Q: The target is prefoldin subunit beta from Thermoplasma volcanium: MVEPNISSYLQNQLKQAQELEENIEKIATQRYQLDLSLKEIEKTLQELNKIDDKTPVYRSIGSILYKVDDKKKLIDELEEQLELTKIRINTLDKQQKSLEEKYKELQAAIRERYNQDNKKGAVS

The starting antibody Fv is: VH: EVQLVESGAEVKKPGSSVKVSCKASGYSSFFTIIHWVRQAPGQGLEWMGGILTLIGAAYYAQKFQGRVTITADESTSTAYMELSSLRSEDTAVYYCARGLKWESSLLDVWGQGTTVTVSS VL: QSALTQPASVSGSLGQSVTISCTGTSSDVGNLKGVSWYQQHPGKAPNLMIYETTRASGVSNRFSGSKSGNTASLTISGLQAEDEADYYCSSDASNFKAVFGGGTKLTVL

A model of the two together, with the target as the first chain:
Amino acid sequence: MVEPNISSYLQNQLKQAQELEENIEKIATQRYQLDLSLKEIEKTLQELNKIDDKTPVYRSIGSILYKVDDKKKLIDELEEQLELTKIRINTLDKQQKSLEEKYKELQAAIRERYNQDNKKGAVS
Amino acid sequence: EVQLVESGAEVKKPGSSVKVSCKASGYSSFFTIIHWVRQAPGQGLEWMGGILTLIGAAYYAQKFQGRVTITADESTSTAYMELSSLRSEDTAVYYCARGLKWESSLLDVWGQGTTVTVSS
Amino acid sequence: QSALTQPASVSGSLGQSVTISCTGTSSDVGNLKGVSWYQQHPGKAPNLMIYETTRASGVSNRFSGSKSGNTASLTISGLQAEDEADYYCSSDASNFKAVFGGGTKLTVL
């Protein structure tokens, strides 16, 4: 027989590796969405700093667009959101690196166990 | 989003071999089961084999045992299927498909198919 | 012979329902350990519709899957012209292997 031997223990390890990969993918997607938000906030702040106090600025809340009376307050809010977004990105980056390290460790363990299970030459 | 892109169409002579590639792209690192399924003109889907890409363990349908070799290169996220001793009845579209989990019948992403024509 | 038996063809009128069967015929698939359904339009790759009773992302709730004994069924309600296609079942087999049924051509009248 030529088929590889995949024990139930090894099958369970492979399932764990798949779950880690799925979690890594979820975190990467979340981080990408936050990176887009970060760039949008940065662009908004850049444009707000270019315009004079006479230029009307409007803000969207759902389907409603209303005039901003206090431009400095809006800038302060956006700067706070920018900082919070950076913190969230950094947290996700650390989580992703931790999961990737666990994945690499599990990968190595799976490969070692597979090679042991399919190794010839053990004396009975 | 994961996509599978297969190599281009091939025209082969009887007795030769063909090697079709299947490159995975998107967010996934390459831990899946990659399956190969073929379809002769006017015929149904036929499972040929699959590979656990992490460890390189390949499984084959009895019909193809000895003629098909399935491999994977994790560094390029690419799986390969090589079919040797080609005959006219091997003329078909060859699909790769991703098995997301251990449920081998659960193939959620398919390549576009590679047409292999075997003729003199 | 395929280890999964499907009718060669089924038909239904617009707005009606049809059911496509898939029956296990060998020891590897006799209890149907995991059944998927695929839709294939001419010239296209197969598209996963259902695994067991769970619809794939983006698949209309007009498609439903069920199983009784060694027979799985795909039911398509409210038939539309675009449902005309070939449909395949697939089942898990031992040792990470899979098997496909012979396919069913659905004609919408």

How does it sit?

A: Structures and binding changes alike are computed, with no measurement to confirm them. HC and LC mark the binder's heavy and light chains, each numbered sequentially; unmarked residues are the target's.

HC Leu54 and HC Ile55 lie against the helical stretch from Gln107 to Tyr114, where HC Glu74 pairs with Arg111. HC Trp102 rests on helical Leu14 and Lys15. HC Tyr59, LC Phe96 and LC Lys97 meet the target's N-terminal loop.

Q: HC Ser29 grazes Glu21. If built, would HC Ser29Asn beat the starting design?

A: Probably not; they're predicted to be even. Asparagine packs against Glu21 with a backbone hydrogen bond, but packing lost elsewhere may offset that.

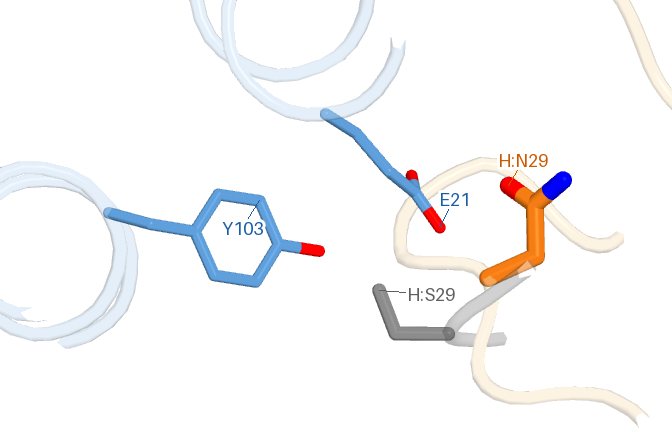
HC Ser29Asn near Glu21 and Tyr103, with the old side chain gray, the new orange and target residues blue. Here and below, any dashes link polar atoms that lie close in one sampled model; only those that persist from model to model count as bonds in the text.

Q: HC Ser28 and HC Ser29 brush Glu21, while LC Phe96 contacts Ile6 and Gln11. Do HC Ser28Tyr, HC Ser29Arg and LC Phe96Trp raise affinity?

A: No, predicted affinity probably falls. Arginine forms salt bridges with Glu21 and Glu25, but tryptophan misses Gln11 and HC Tyr59 releases Pro4, perhaps costing more.

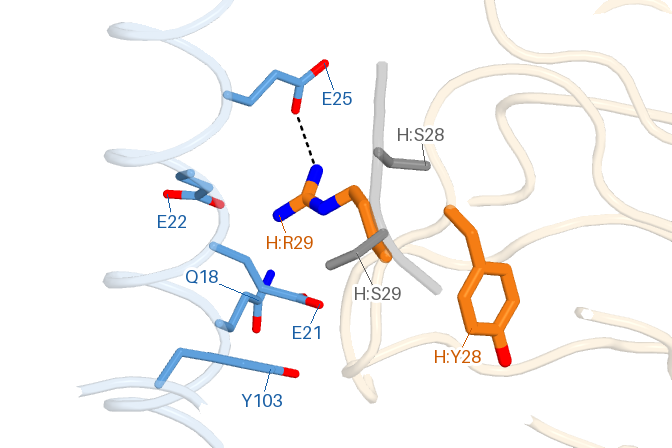
HC Ser29Arg and HC Ser28Tyr near Glu21 and Glu25.

Q: HC Ala57 and HC Tyr59 touch Pro4; HC Lys101 skims Gln18. Are HC Ala57Val, HC Tyr59Ile and HC Lys101Ser bad news for binding?

A: No, the prediction is neutral. Valine and isoleucine both cover Pro4, suggesting that other nonpolar side chains can serve there.

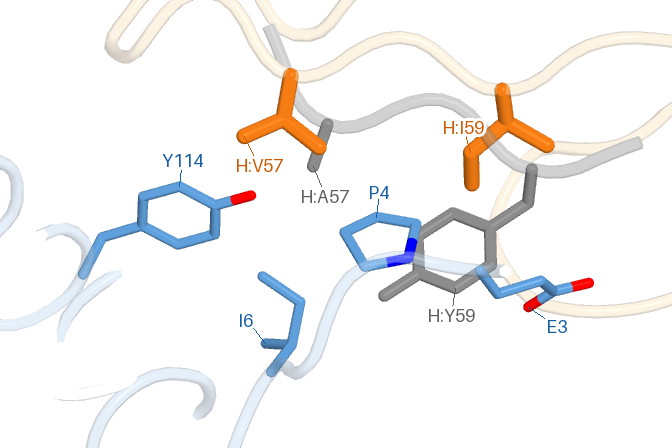
HC Ala57Val and HC Tyr59Ile near Pro4 and Tyr114.

Q: HC Tyr59 lies against Glu3 and Pro4, hydrogen-bonding to the latter's backbone. Would HC Tyr59Lys beat the running best?

A: Probably not; it's predicted to fall short. No reliable pose emerges, but a flexible, charged side chain plausibly suits proline's ring less than tyrosine or isoleucine does.

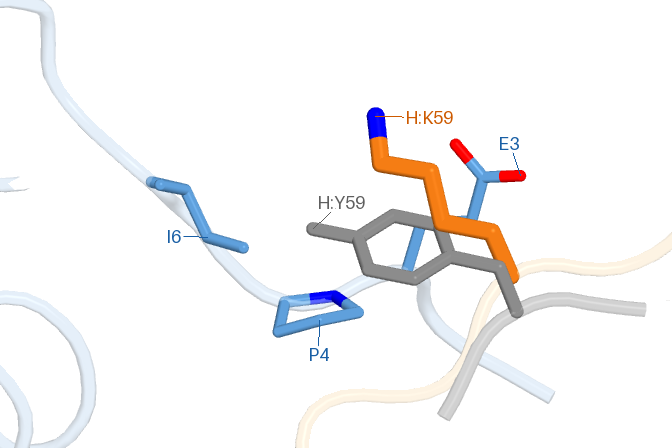
HC Tyr59Lys with Glu3, Pro4 and Ile6.

Q: HC Ala57 contacts Pro4 and Tyr114; HC Ser28 and LC Asn95 graze glutamates. Do HC Ser28Asn, HC Ala57Ile and LC Asn95His gain affinity?

A: No, they reduce predicted affinity. Isoleucine keeps both partners, but HC Tyr59 loses its hydrogen bond to Pro4. Crowding is possible, though no single mutation can be blamed.

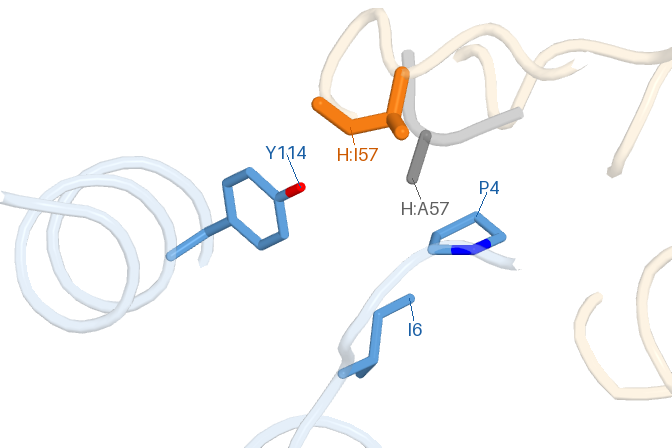
HC Ala57Ile near Pro4, Ile6 and Tyr114.

Q: HC Thr32 has no stable target contact. Does HC Thr32Tyr hurt?

A: No, predicted binding rises slightly, making this the running best. Tyrosine finds no steady partner either, so the contacts don't explain the gain.

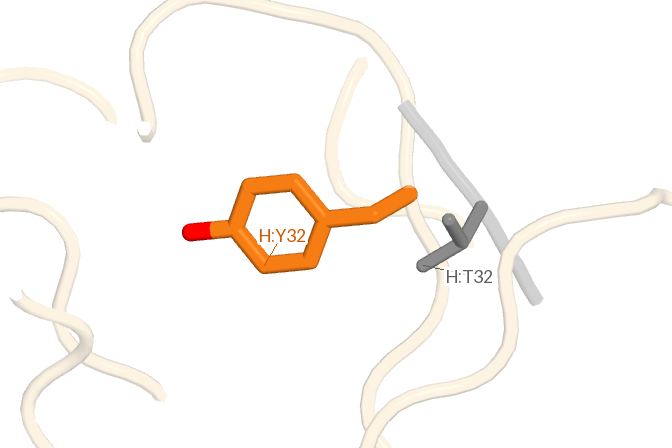
HC Thr32Tyr, with no target residue close enough to draw.

Q: HC Tyr27 touches Ile24 and Glu25, HC Ala58 brushes Pro4, and HC Leu100's backbone bonds to Gln18. Would HC Tyr27Arg, HC Ala58Thr and HC Leu100Tyr outdo the running best?

A: Probably not; a tie is predicted. Arginine pairs with Glu21 and Glu25, and the new tyrosine bonds to Glu22. Such polar contacts may only repay the cost of shedding water.

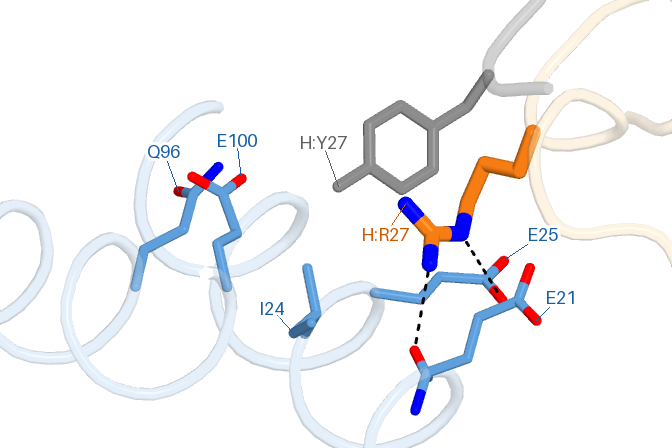
HC Tyr27Arg near Glu21, Ile24 and Glu25.

Q: HC Ile55 meets Ile110, Arg111 and Tyr114; HC Lys101 meets Gln18; HC Trp102 meets Ile6 and Leu14. Do HC Ile55Leu, HC Lys101Arg and HC Trp102Phe increase affinity?

A: Yes, predicted affinity improves, and all three carry forward. Leucine keeps the same partners, arginine bonds to Leu14's backbone and pairs with Glu21, and phenylalanine covers Gln11, Leu14 and Lys15. A closer fit along that helix may explain their joint gain.

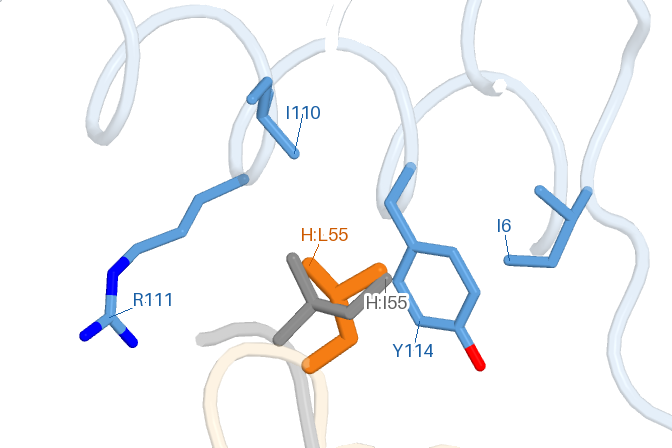
HC Ile55Leu near Ile110, Arg111 and Tyr114.

Q: LC Asn95 now hydrogen-bonds to Glu3. Is LC Asn95Pro bad news?

A: Yes, modelled binding probably suffers. Proline reaches Gln11 but cannot donate a hydrogen bond, which may matter in this design.

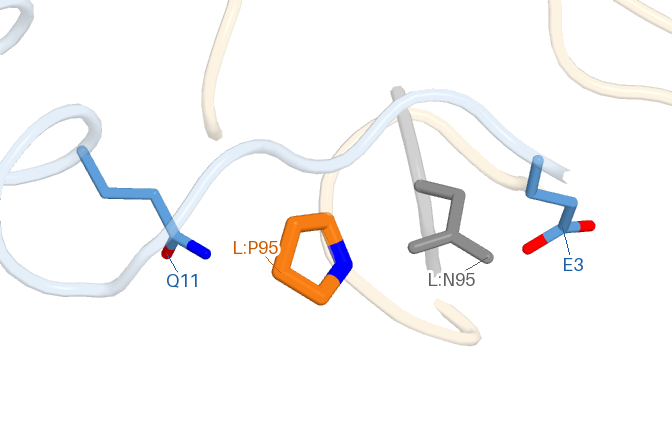
LC Asn95Pro near Glu3 and Gln11.

Q: HC Ser29 grazes Tyr103, HC Phe31 contacts Leu14, Ala17, Tyr103 and Gln107, and HC Leu55 spans Ile110 to Tyr114. Would HC Ser29Lys, HC Phe31Val and HC Leu55Ile come out ahead?

A: Probably not; they're computed as even. Lysine pairs with Glu25 and valine reaches Gln18, while isoleucine gives up Ile110, so gains and losses may cancel.

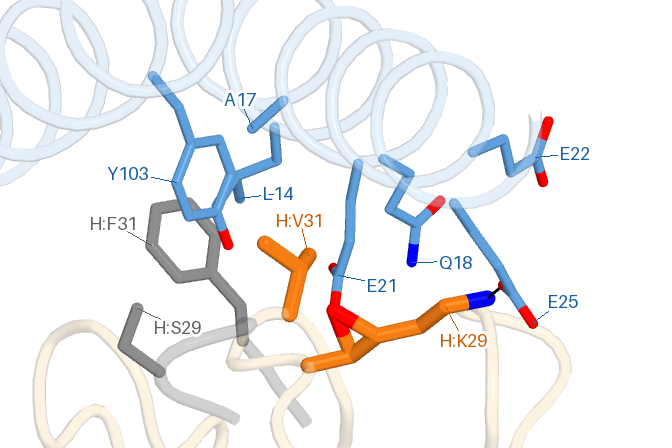
HC Phe31Val and HC Ser29Lys near Gln18, Glu25 and Tyr103.

Q: HC Leu54 rests on Gln107 and Arg111. Is HC Leu54Trp a gain-of-affinity mutation?

A: No, predicted affinity is about unchanged. Tryptophan adds Ile110 but loses a backbone bond to Arg111, so the bulk seems merely tolerated.

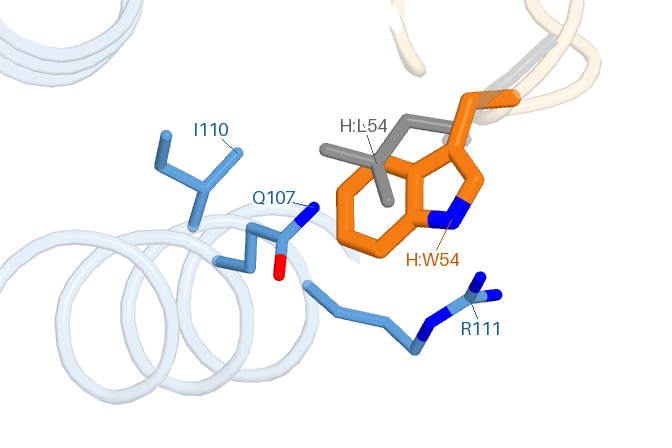
HC Leu54Trp near Gln107, Ile110 and Arg111.

Q: HC Phe30 and HC Phe31 both lean on Tyr103; HC Ala58 skims Pro4. Do HC Phe30Lys, HC Phe31His and HC Ala58Trp harm binding?

A: Yes, predicted binding suffers slightly. Histidine bonds to Glu21 and Tyr103, and tryptophan covers Met1 through Pro4. Losing the phenylalanines' nonpolar contacts with Ile24 and Leu14, and HC Tyr59's packing against Pro4, may outweigh that.

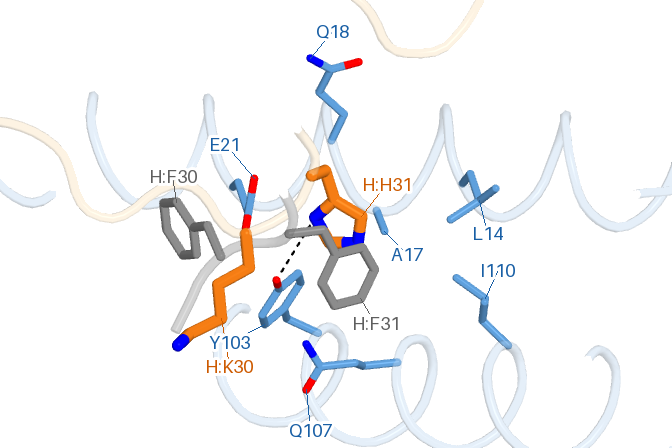
HC Phe31His and HC Phe30Lys near Ala17, Glu21 and Tyr103.

Q: HC Phe30 and HC Arg101 both contact Glu21, and LC Asn95 bonds to Glu3. Would HC Phe30Ile, HC Arg101Asn and LC Asn95Tyr beat the running best?

A: They probably fall short in the prediction. Isoleucine meets Tyr103 and Gln107, and tyrosine meets Ile6, Gln11 and Leu14, perhaps too little to replace the Glu21 salt bridge and Glu3 bond.

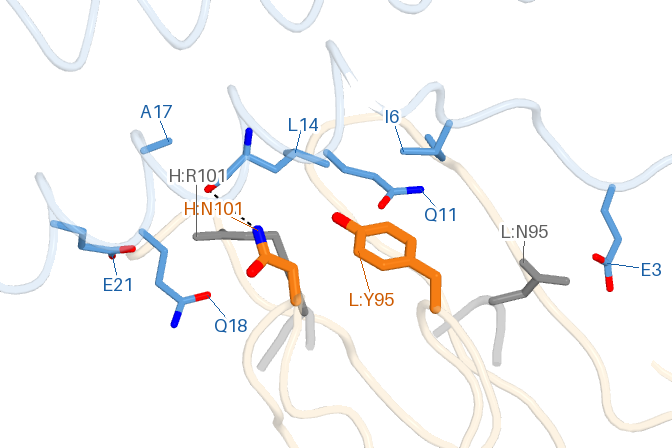
HC Arg101Asn and LC Asn95Tyr near Glu3, Leu14 and Glu21.

Q: The same phenylalanines rest on Tyr103, while LC Ser94 has no steady partner. Do HC Phe30Ser, HC Phe31Val and LC Ser94Gly raise affinity?

A: Yes, predicted affinity improves slightly, and all three are kept. Serine hydrogen-bonds to Gln107, valine's backbone bonds to Gln18, and HC Tyr32 reaches Gln18 too. Smaller side chains may let this loop settle closer.

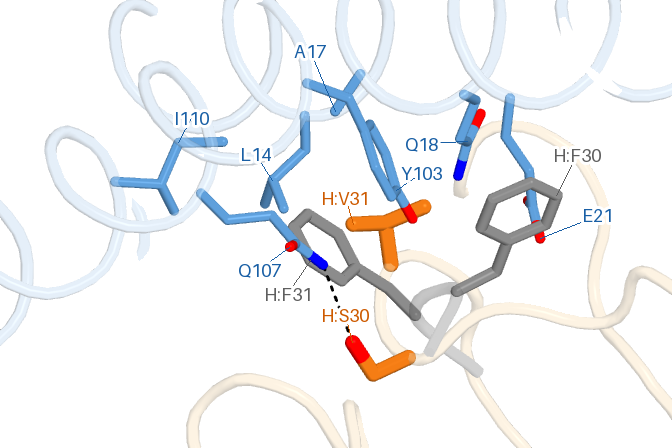
HC Phe31Val and HC Phe30Ser near Ala17, Gln18 and Gln107.

Q: HC Tyr27 touches Glu25; HC Leu54 and HC Leu55 share Ile110 and Arg111. Are HC Tyr27His, HC Leu54Asn and HC Leu55Val bad news?

A: Yes, predicted binding suffers badly, leaving no trustworthy pose. Swapping the leucines for one polar and one shorter residue plausibly removes a hydrophobic anchor, though histidine may contribute.

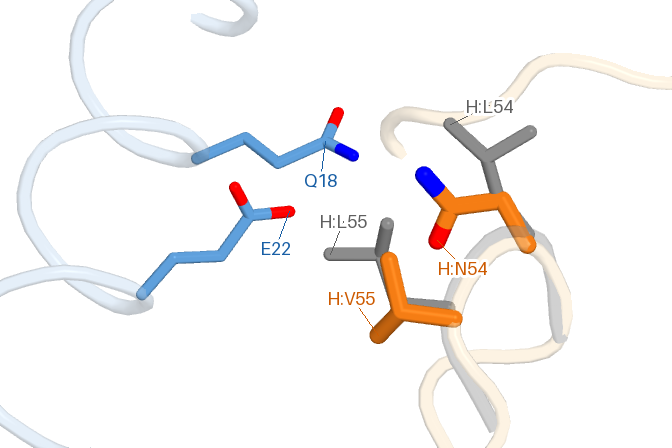
HC Leu55Val and HC Leu54Asn with Gln18 and Glu22, the old binder overlaid on the new pose.

Q: LC Asn95 now only brushes Glu3. Would LC Asn95Pro beat this running best?

A: Probably not; they're predicted to tie. Proline grazes Gln11, and this time there is no Glu3 hydrogen bond to lose, which may explain the milder result.

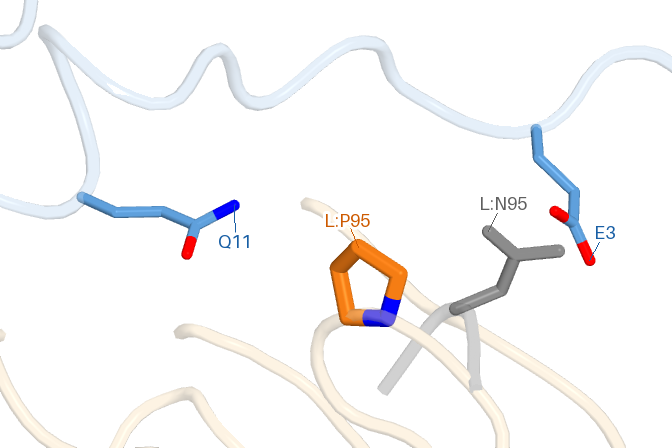
LC Asn95Pro with Glu3 and Gln11.

Q: HC Ser29 lacks a stable contact; HC Leu54 and HC Leu55 still cover Ile110 and Arg111. Do HC Ser29Lys, HC Leu54Ile and HC Leu55Ile improve affinity?

A: No, computed affinity stays about level. Both isoleucines miss Ile110 but still meet Arg111, and new bonds from HC Ser30 and HC Val31 to Glu21 may compensate.

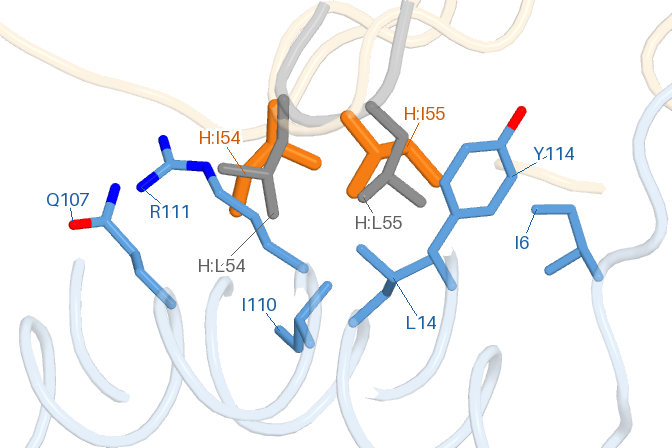
HC Leu55Ile and HC Leu54Ile near Ile110, Arg111 and Tyr114.

Q: HC Thr53 and HC Glu103 have no steady partners, and LC Asn95 skims Glu3. Do HC Thr53Pro, HC Glu103Asp and LC Asn95Pro hurt?

A: No, predicted binding rises slightly, giving a new running best. None holds the target steadily, so contacts don't explain it; proline might stiffen the loops.

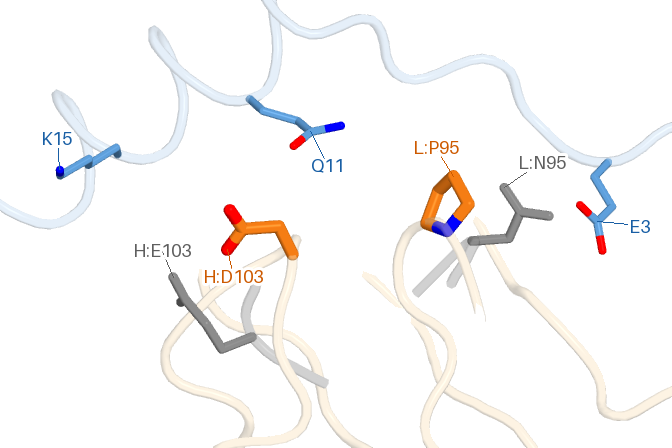
LC Asn95Pro and HC Glu103Asp with Glu3, Gln11 and Lys15.

Q: HC Leu100 grazes Gln18; LC Asp92 and LC Pro95 make no lasting contact. Would HC Leu100Pro, LC Asp92Glu and LC Pro95Ser do better?

A: Probably not; the prediction is even. The new proline's backbone bonds to Gln18 and serine brushes Glu3, apparently adding little.

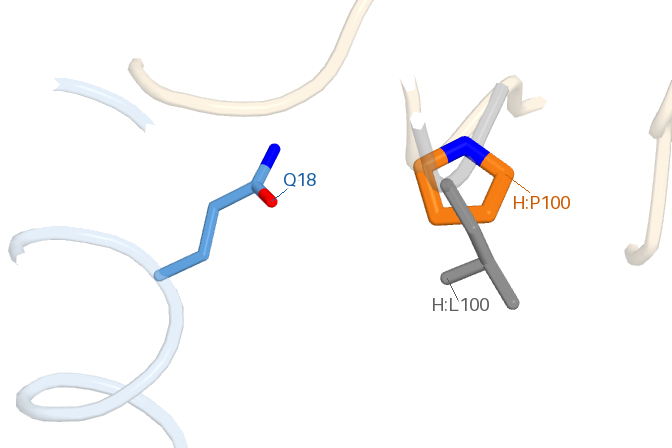
HC Leu100Pro near Gln18.

Q: Which design is best overall?

A: The one from the round introducing HC Thr53Pro, HC Glu103Asp and LC Asn95Pro: VH: EVQLVESGAEVKKPGSSVKVSCKASGYSSSVYIIHWVRQAPGQGLEWMGGILPLLGAAYYAQKFQGRVTITADESTSTAYMELSSLRSEDTAVYYCARGLRFDSSLLDVWGQGTTVTVSS VL: QSALTQPASVSGSLGQSVTISCTGTSSDVGNLKGVSWYQQHPGKAPNLMIYETTRASGVSNRFSGSKSGNTASLTISGLQAEDEADYYCSSDAGPFKAVFGGGTKLTVL

It also carries HC Phe30Ser, HC Phe31Val, HC Thr32Tyr, HC Ile55Leu, HC Lys101Arg, HC Trp102Phe and LC Ser94Gly. It is predicted to bind far better than the start, with moderate confidence in its interface.

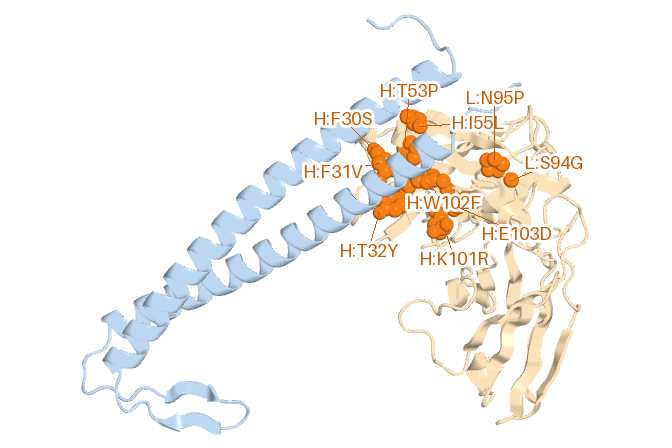
The final complex, target pale blue and binder pale orange, with changed side chains as orange spheres.

Q: What does this target want from a binder?

A: The predictions favor hydrophobic side chains such as leucine at HC 54 and 55, against Ile110, Arg111 and Tyr114. They favor a small nonpolar residue at HC 57 and tyrosine or isoleucine at HC 59 over Pro4, with HC Phe102 on Leu14 and LC Phe96 on Ile6. HC Glu74 and LC Lys97, never varied, supply salt bridges to Arg111 and Glu3.

HC Tyr32 is slightly favored on its own. Small residues at HC 30 and 31 and arginine at HC 101 are favored only within combinations, and that arginine's contacts fade from the final model.

The predictions argue against lysine at HC 59 and against making the HC 54 and 55 pair smaller and more polar. Rounds adding salt bridges from HC 27 or 29 to Glu21 or Glu25 bring no predicted gain, so preserving the nonpolar packing comes first.